A tyrosine on a β-strand marks this site on a prolyl aminopeptidase from Bacillales, its aromatic ring flanked by polar side chains and charged loops. The binder is a nanobody of 115 residues. Every structure and outcome here is computed, and none has been measured.

Target sequence: MNWEKCSIQTERGYFEYFKKGKGSALCVTHLYSAYDERGNTFANPFTSHYSVYLVNLKGCGGSDRAKVKSEYGMLESIKDLEAIRKSLQIERWGFAGHSTGGMLALTYAIEYPAALTKIIAGGTCASKEYIQNPKSIYCKGNMNFRRISEIMNALNSPERPRTKDKRLVLNGQ

Starting nanobody: QVQLVESGGGLVQAGGSLRLSCAASGFTVSDYTIAWYRQAPGKEREWVAAIRFGDGDTKYADSVKGRFTISRDNAKNTVYLQMNSLKPEDTAVYYCYVYYGRAYWGQGTQVTVSA

Predicted complex (target, then binder):
Amino acid sequence: MNWEKCSIQTERGYFEYFKKGKGSALCVTHLYSAYDERGNTFANPFTSHYSVYLVNLKGCGGSDRAKVKSEYGMLESIKDLEAIRKSLQIERWGFAGHSTGGMLALTYAIEYPAALTKIIAGGTCASKEYIQNPKSIYCKGNMNFRRISEIMNALNSPERPRTKDKRLVLNGQ
Amino acid sequence: QVQLVESGGGLVQAGGSLRLSCAASGFTVSDYTIAWYRQAPGKEREWVAAIRFGDGDTKYADSVKGRFTISRDNAKNTVYLQMNSLKPEDTAVYYCYVYYGRAYWGQGTQVTVSA
């Protein structure tokens, strides 16, 4: 069954997302892919227990494009997700991601822990685990900050394009 | 510099029509999603309509669907909001909006619908 195509205007831009399933709200996204009505192999299994919001970030699909490269960055993307959550009037949601989506999950939990019921990183792990204390999930110790720096450095490597044009090509459909 | 200038507001009786204009400068309107918001006294600003970059696909808040039409004139770099079948609850200051590196708002234009 196809995902429902949706959109939302926020004070940080206009975003396209796809919705499927019933239950607690769960946001799914990652930095470099555009989603469509077919959903996504990572996101599809969550639809049996969650109301899943599969979000196209800036530069993807029918979501607004960035004026400057920094708008595609991980922290700016988390601010965009917060604007989406608030405009949808969702008090708290879970977040799930793998690959670059997993890096977003860690950053989201560090920056806006009160917005999250849980994070699911690195694939299809059991999704009922709650982040009961946001500070315990992101210890301010060197591991979380070092890990975030490593993720950001990997995204900025010479072999991984940093231009918005790469995202636009991916979502030209 | 990015600027948005709204015009066309005024006083109209219920059932009447108004057309708002949003003249943009500093960017090309077809390259960015342009939206209208409105704010009634004592209420939070709320989204009304949007016209998407590129293809010009339009979306509307449920409260205005079928009555309001957003459109774009690329030659004039201007976005319009045609408001038909106006109701007293449509009374508000109407703002044009674009996200161009950051949020930009026009100064607003007052629409007042009398019973």

Residues are numbered sequentially along each chain, not by an antibody scheme. Each trial mutates the reference, the best design so far, which at first is the starting nanobody.

## Trial 1: Tyr97 and Gly101

If the binder undergoes Tyr97→Thr and Gly101→His, both in CDR3, its complex is predicted to form far less readily. Tyr97 lies against target Glu11 and hydrogen-bonds to the backbone of Thr10 and Glu11, while Gly101 only grazes Lys67 and Glu71. The variant has no dependable docking geometry. Threonine is probably too short to reach that backbone, but the histidine may also contribute.

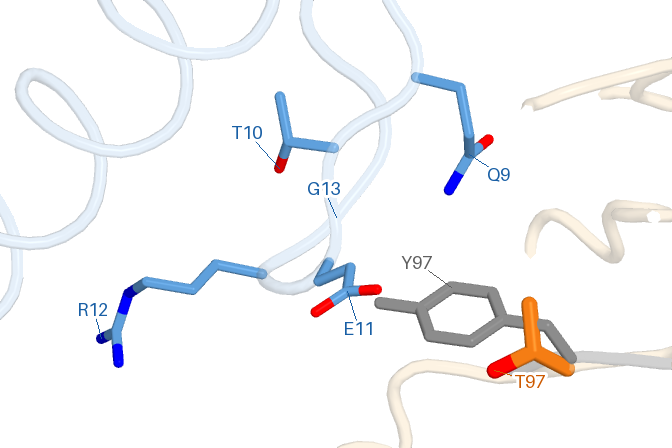
Tyr97→Thr overlaid on the reference pose near target Thr10 and Glu11, with the old side chain gray, the new one orange and target residues blue. Dashes in these pictures mark polar contacts in a single prediction; the text follows the consensus of the predictions, so the two can differ.

## Trial 2: Thr33

The Thr33→Asn variant is set against the reference, and its predicted binding is far inferior. In CDR1, Thr33 touches the target's strand tyrosine, Tyr14, and hydrogen-bonds to Asp64. Asparagine can also form hydrogen bonds, yet the variant cannot be placed reliably. Threonine's compact pairing of methyl and hydroxyl may be what suits these two neighbours.

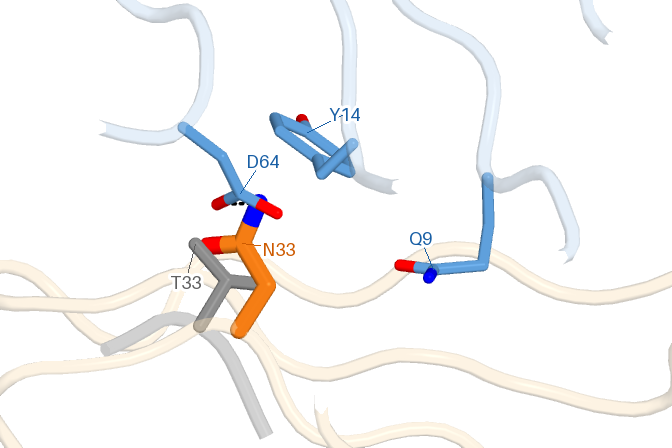
Thr33→Asn beside target Gln9, Tyr14 and Asp64.

## Trial 3: Phe53

Here Phe53→Thr, in CDR2, sharply lowers predicted binding. The phenyl ring rests on the target loop of Ser63, Asp64 and Arg65, and with threonine the binder's position becomes uncertain. A small side chain presumably covers too little of this loop.

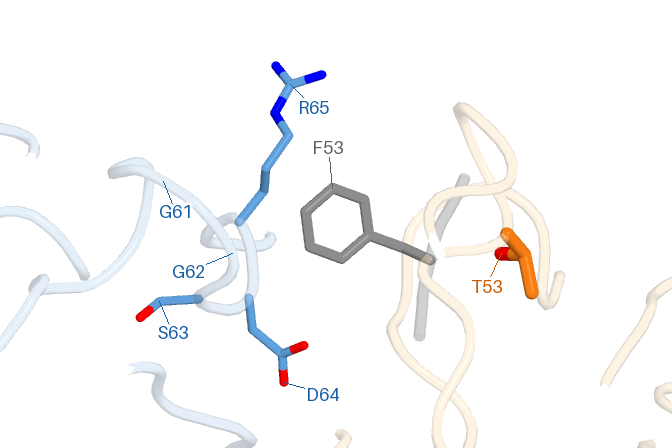
Phe53→Thr at the target loop from Gly61 to Arg65.

## Trial 4: Thr33

For the Thr33→His variant, the computed verdict is a severely impaired binder. An imidazole replaces the small group that meets target Tyr14 and Asp64, and no credible complex emerges. As with asparagine, hydrogen-bonding capacity alone seems insufficient, which points to a requirement of shape.

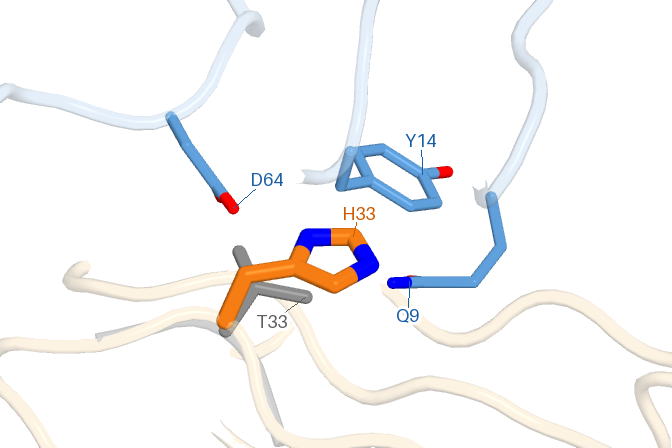
Thr33→His overlaid on the reference pose near target Tyr14 and Asp64.

## Trial 5: Tyr99 and Gly101

With Tyr99→Arg and Gly101→Leu in CDR3, the complex is expected to form far less readily. Tyr99 spreads across target Glu11, Arg12, Gly13 and Lys58, whereas Gly101 sits at the fringe. The variant's placement is unresolved. Arginine could be repelled by Arg12 and Lys58, and leucine could crowd the loop, but the two effects cannot be separated.

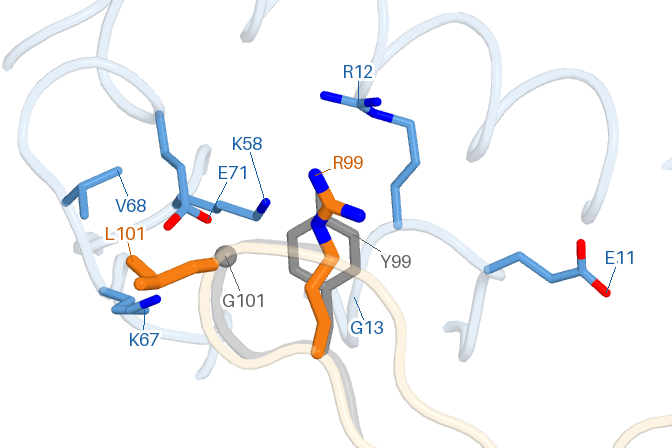
Tyr99→Arg and Gly101→Leu overlaid on the reference pose near target Arg12, Lys58, Lys67 and Glu71.

## Trial 6: Gly101

Set against the reference, the Gly101→Asp variant shows inferior predicted binding. Glycine makes only glancing contact with target Lys67 and Glu71, yet its replacement leaves the docking in doubt. The carboxylate may be unwelcome near Glu71, or CDR3 may need glycine's backbone freedom.

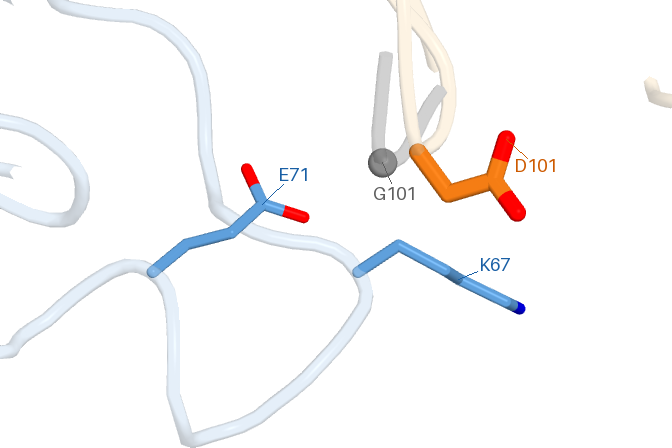
Gly101→Asp beside target Lys67 and Glu71.

## Trial 7: Arg52

Here Arg52→Lys, in CDR2, greatly lowers modelled binding. Arg52 lies against target Tyr14 and Gly62, despite the like charge of Lys5 nearby. Lysine keeps the positive charge but yields no trustworthy pose. The likely difference is arginine's flat guanidinium group, which is well suited to lying against aromatic rings and peptide backbone.

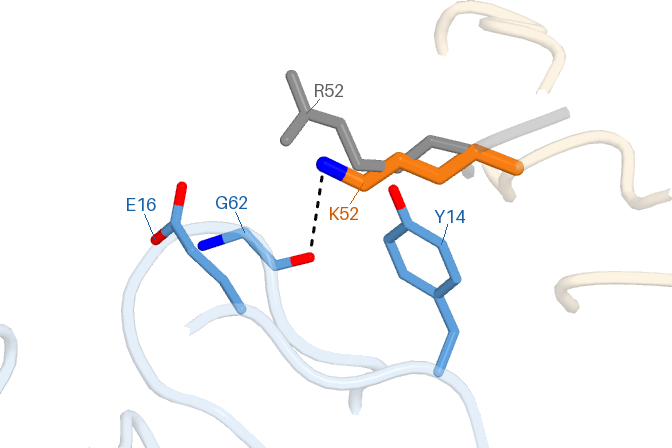
Arg52→Lys beside target Tyr14, Glu16 and Gly62.

## Trial 8: Ala35 and Tyr99

The variant carrying Ala35→Leu in CDR1 and Tyr99→Asp in CDR3 is predicted to be a severely impaired binder. Ala35 touches target Gln9, and Tyr99 covers the patch around Arg12 and Lys58. Aspartate should complement those charges, yet no convincing arrangement results. Loss of the ring, crowding of Gln9 by leucine, or both could be responsible.

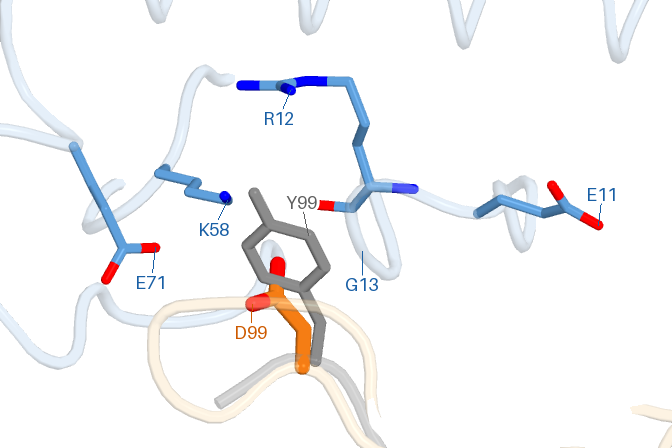
Tyr99→Asp overlaid on the reference pose near target Glu11, Arg12 and Lys58.

## Trial 9: Phe53 and Asp57

If the binder undergoes Phe53→Trp and Asp57→Glu, both in CDR2, its complex is predicted to form more readily. Tryptophan keeps the contact with target Asp64 and Arg65 and gains a hydrogen bond to the backbone of Ser63, plausibly through the indole NH that phenylalanine lacks. Neither acid at binder position 57 touches the target consistently.

Elsewhere, binder Tyr37 gains contact with Glu11 as Tyr99 loses it, and Tyr100 forms a hydrogen bond to Lys67. Tryptophan offers the more visible explanation, though neither mutation is tested alone. Both enter the reference.

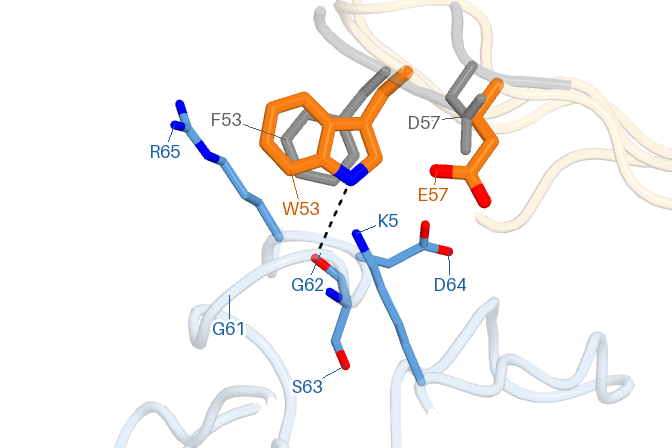
Phe53→Trp and Asp57→Glu with target Lys5, Ser63, Asp64 and Arg65.

## Trial 10: Tyr100

Compared with the new reference, the Tyr100→Gly variant has far inferior predicted binding. This CDR3 tyrosine both leans on target Lys67 and hydrogen-bonds to it. Glycine has no side chain for either role and may also loosen the loop, and the binder no longer docks in a well-defined way.

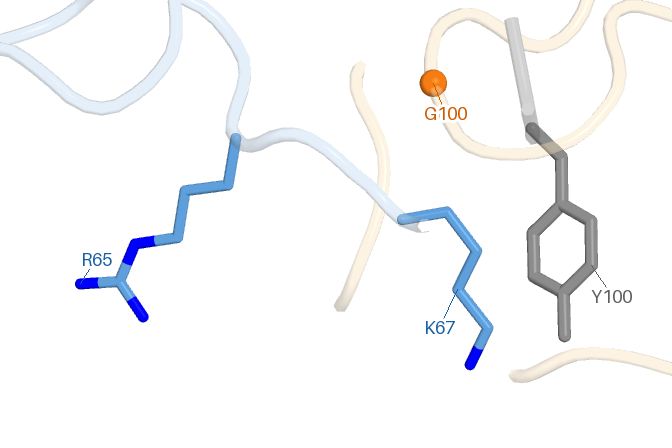
Tyr100→Gly overlaid on the reference pose near target Arg65 and Lys67.

## Trial 11: Ala50 and Tyr100

Here Ala50→Tyr in CDR2 and Tyr100→Pro in CDR3 together lower computed binding steeply. Ala50 sits against target Tyr14, where a large ring may not fit. Proline removes the aromatic partner of Lys67 and constrains the backbone. With no reliable model of the complex, neither mutation can be singled out.

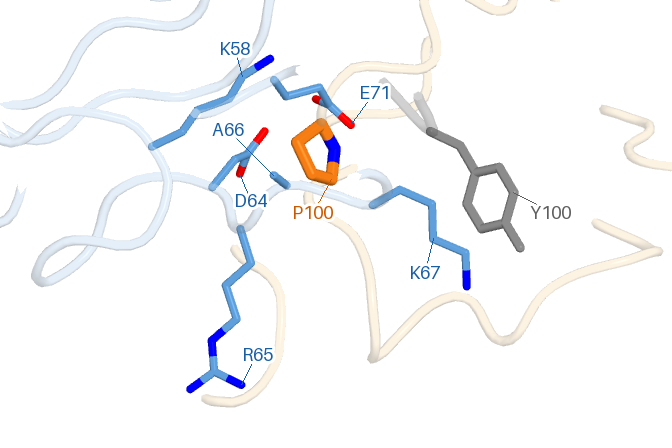
Tyr100→Pro overlaid on the reference pose near target Asp64, Arg65 and Lys67.

## Trial 12: Gly101

For the Gly101→Arg variant, the predicted verdict is an impaired binder. Glycine's faint contact with target Lys67 and Glu71 gives way to an equally faint one with Val68, and no salt bridge to Glu71 appears. The neighbouring Tyr100 loses both its packing and its hydrogen bond with Lys67. Since acidic and basic replacements both fare worse, adding a side chain here may itself disturb CDR3.

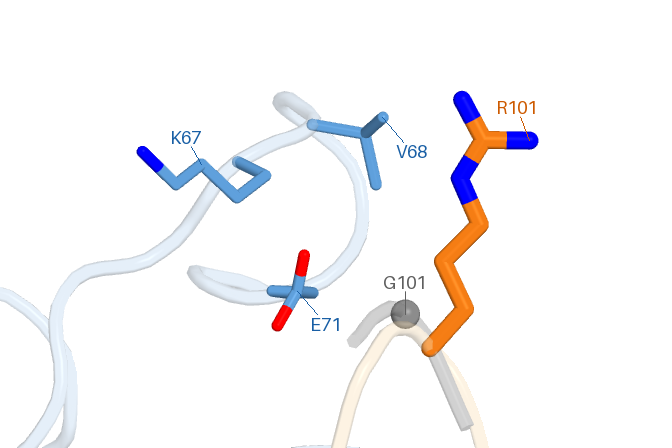
Gly101→Arg beside target Lys67, Val68 and Glu71.

## Trial 13: Tyr97 and Tyr99

With Tyr97→Arg and Tyr99→Asn, the complex is expected to form far less readily. In the reference, Tyr97 touches target Glu11 and hydrogen-bonds to its backbone, while Tyr99 meets Arg12 and Lys58. Arginine might pair with Glu11, but the variant finds no secure position. The loss of aromatic surface from CDR3 probably outweighs any such attraction.

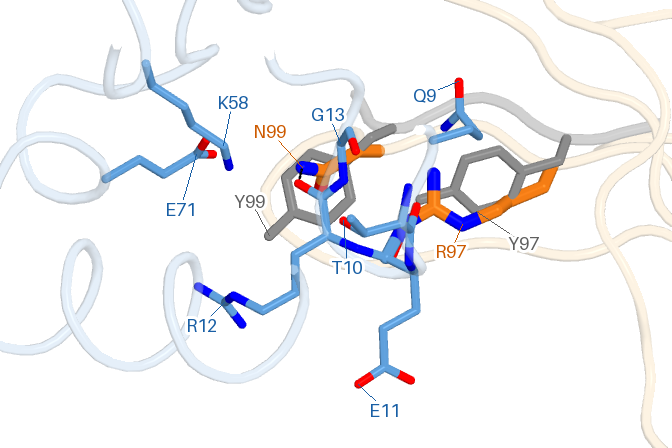
Tyr97→Arg and Tyr99→Asn near target Glu11, Arg12 and Lys58.

## Trial 14: Thr33

The Thr33→Arg variant is set against the reference, and its modelled binding is far inferior. Threonine's contacts with target Tyr14 and Asp64 give way to an uncertain pose, although arginine could in principle form a salt bridge to the aspartate. All three replacements tried here are larger than threonine, suggesting that space is tight.

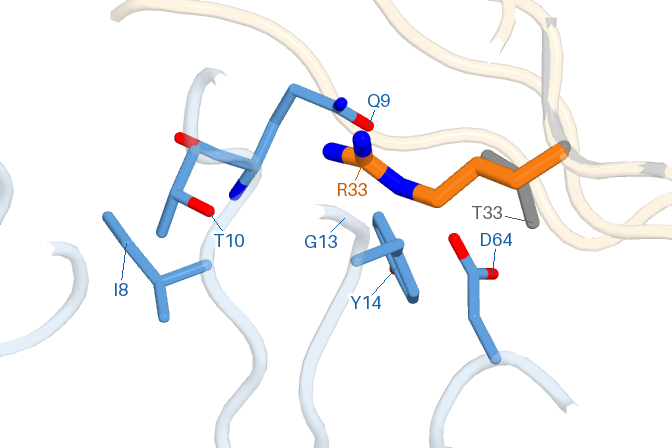
Thr33→Arg overlaid on the reference pose near target Gln9, Tyr14 and Asp64.

## Trial 15: Tyr32

Here Tyr32→Val, in CDR1, raises predicted binding. The tyrosine only brushes target Lys67, whereas valine settles against it. The backbone of binder Asp31 gains a hydrogen bond to the same lysine, and Tyr99 reaches Glu71. Tyr100 gives up its own hydrogen bond to Lys67, so that bond appears dispensable. The smaller side chain may let CDR1 approach more closely, and Val32 joins the reference.

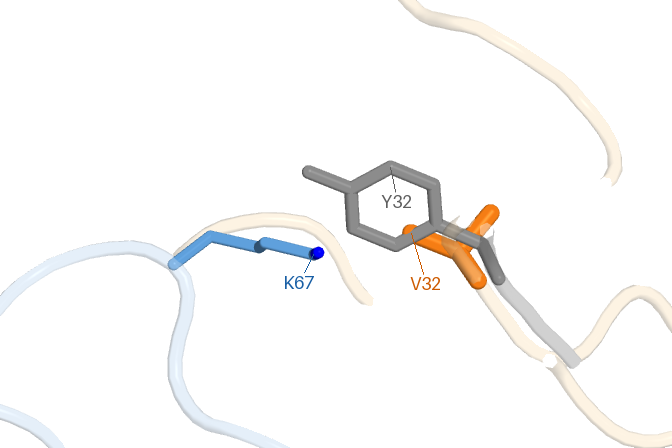
Tyr32→Val beside target Lys67.

## Trial 16: Asp31 and Arg52

The variant carrying Asp31→Leu in CDR1 and Arg52→Gly in CDR2 is computed to be a severely impaired binder, with no dependable pose. Asp31 bonds to target Lys67 through its backbone, which leucine could in principle preserve. Glycine removes the whole side chain that meets Tyr14 and Gly62. The earlier result with lysine makes position 52 the likelier cause, although leucine may contribute.

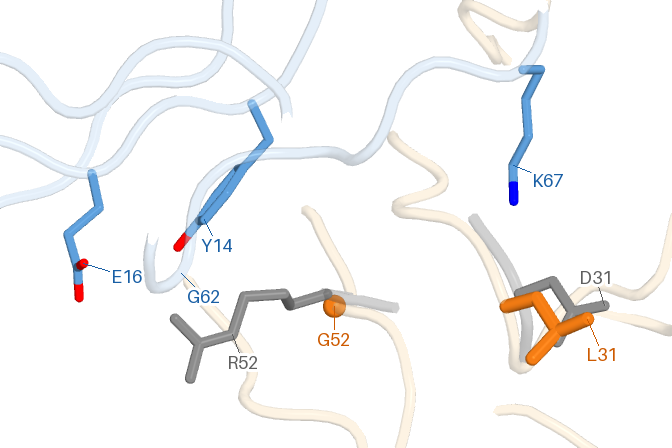
Arg52→Gly and Asp31→Leu overlaid on the reference pose near target Tyr14, Gly62 and Lys67.

## The final design

The best design carries Tyr32→Val, Phe53→Trp and Asp57→Glu. Its predicted binding is far better than that of the starting nanobody, and its interface is modelled with moderate confidence.

Final sequence: QVQLVESGGGLVQAGGSLRLSCAASGFTVSDVTIAWYRQAPGKEREWVAAIRWGDGETKYADSVKGRFTISRDNAKNTVYLQMNSLKPEDTAVYYCYVYYGRAYWGQGTQVTVSA

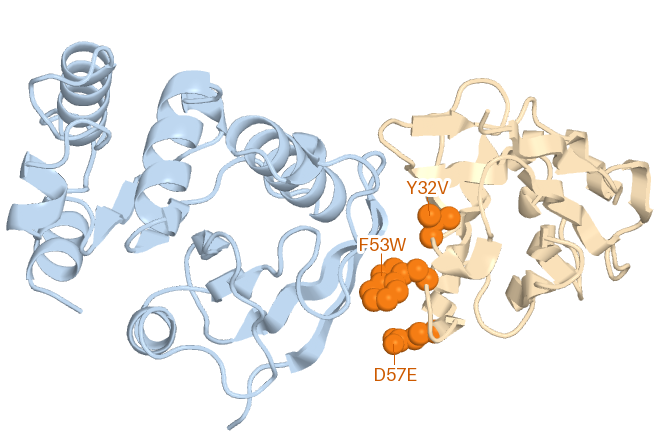
The final complex, with the target pale blue, the binder pale orange and the side chains that differ from the start as orange spheres.

## What the target wants

Around target Tyr14, the predictions favor a small hydroxyl-bearing Thr33, which also bonds to Asp64, and arginine rather than lysine at binder position 52. On the Ser63 to Arg65 loop they favor a large aromatic at position 53, with tryptophan in the best design. Target Lys67 is best met by a compact Val32, the backbone of Asp31 and the ring of Tyr100. Glycine is preferred at position 101, where the final design's backbone hydrogen-bonds to Glu71.

The predictions also support keeping Tyr97 at target Glu11, Tyr99 at Arg12 and Lys58, and small alanines at 35 and 50, though these are changed only in paired mutations. Binder Tyr37, Trp47, Lys59 and Trp105 add contacts at Ser7, Gln9, Glu11 and Tyr14 but remain untested.

The changes to avoid, on these predictions, are bulk at positions 33 and 101, loss of the rings at 53 and 100, and substitutions that offer a complementary charge at the expense of fit.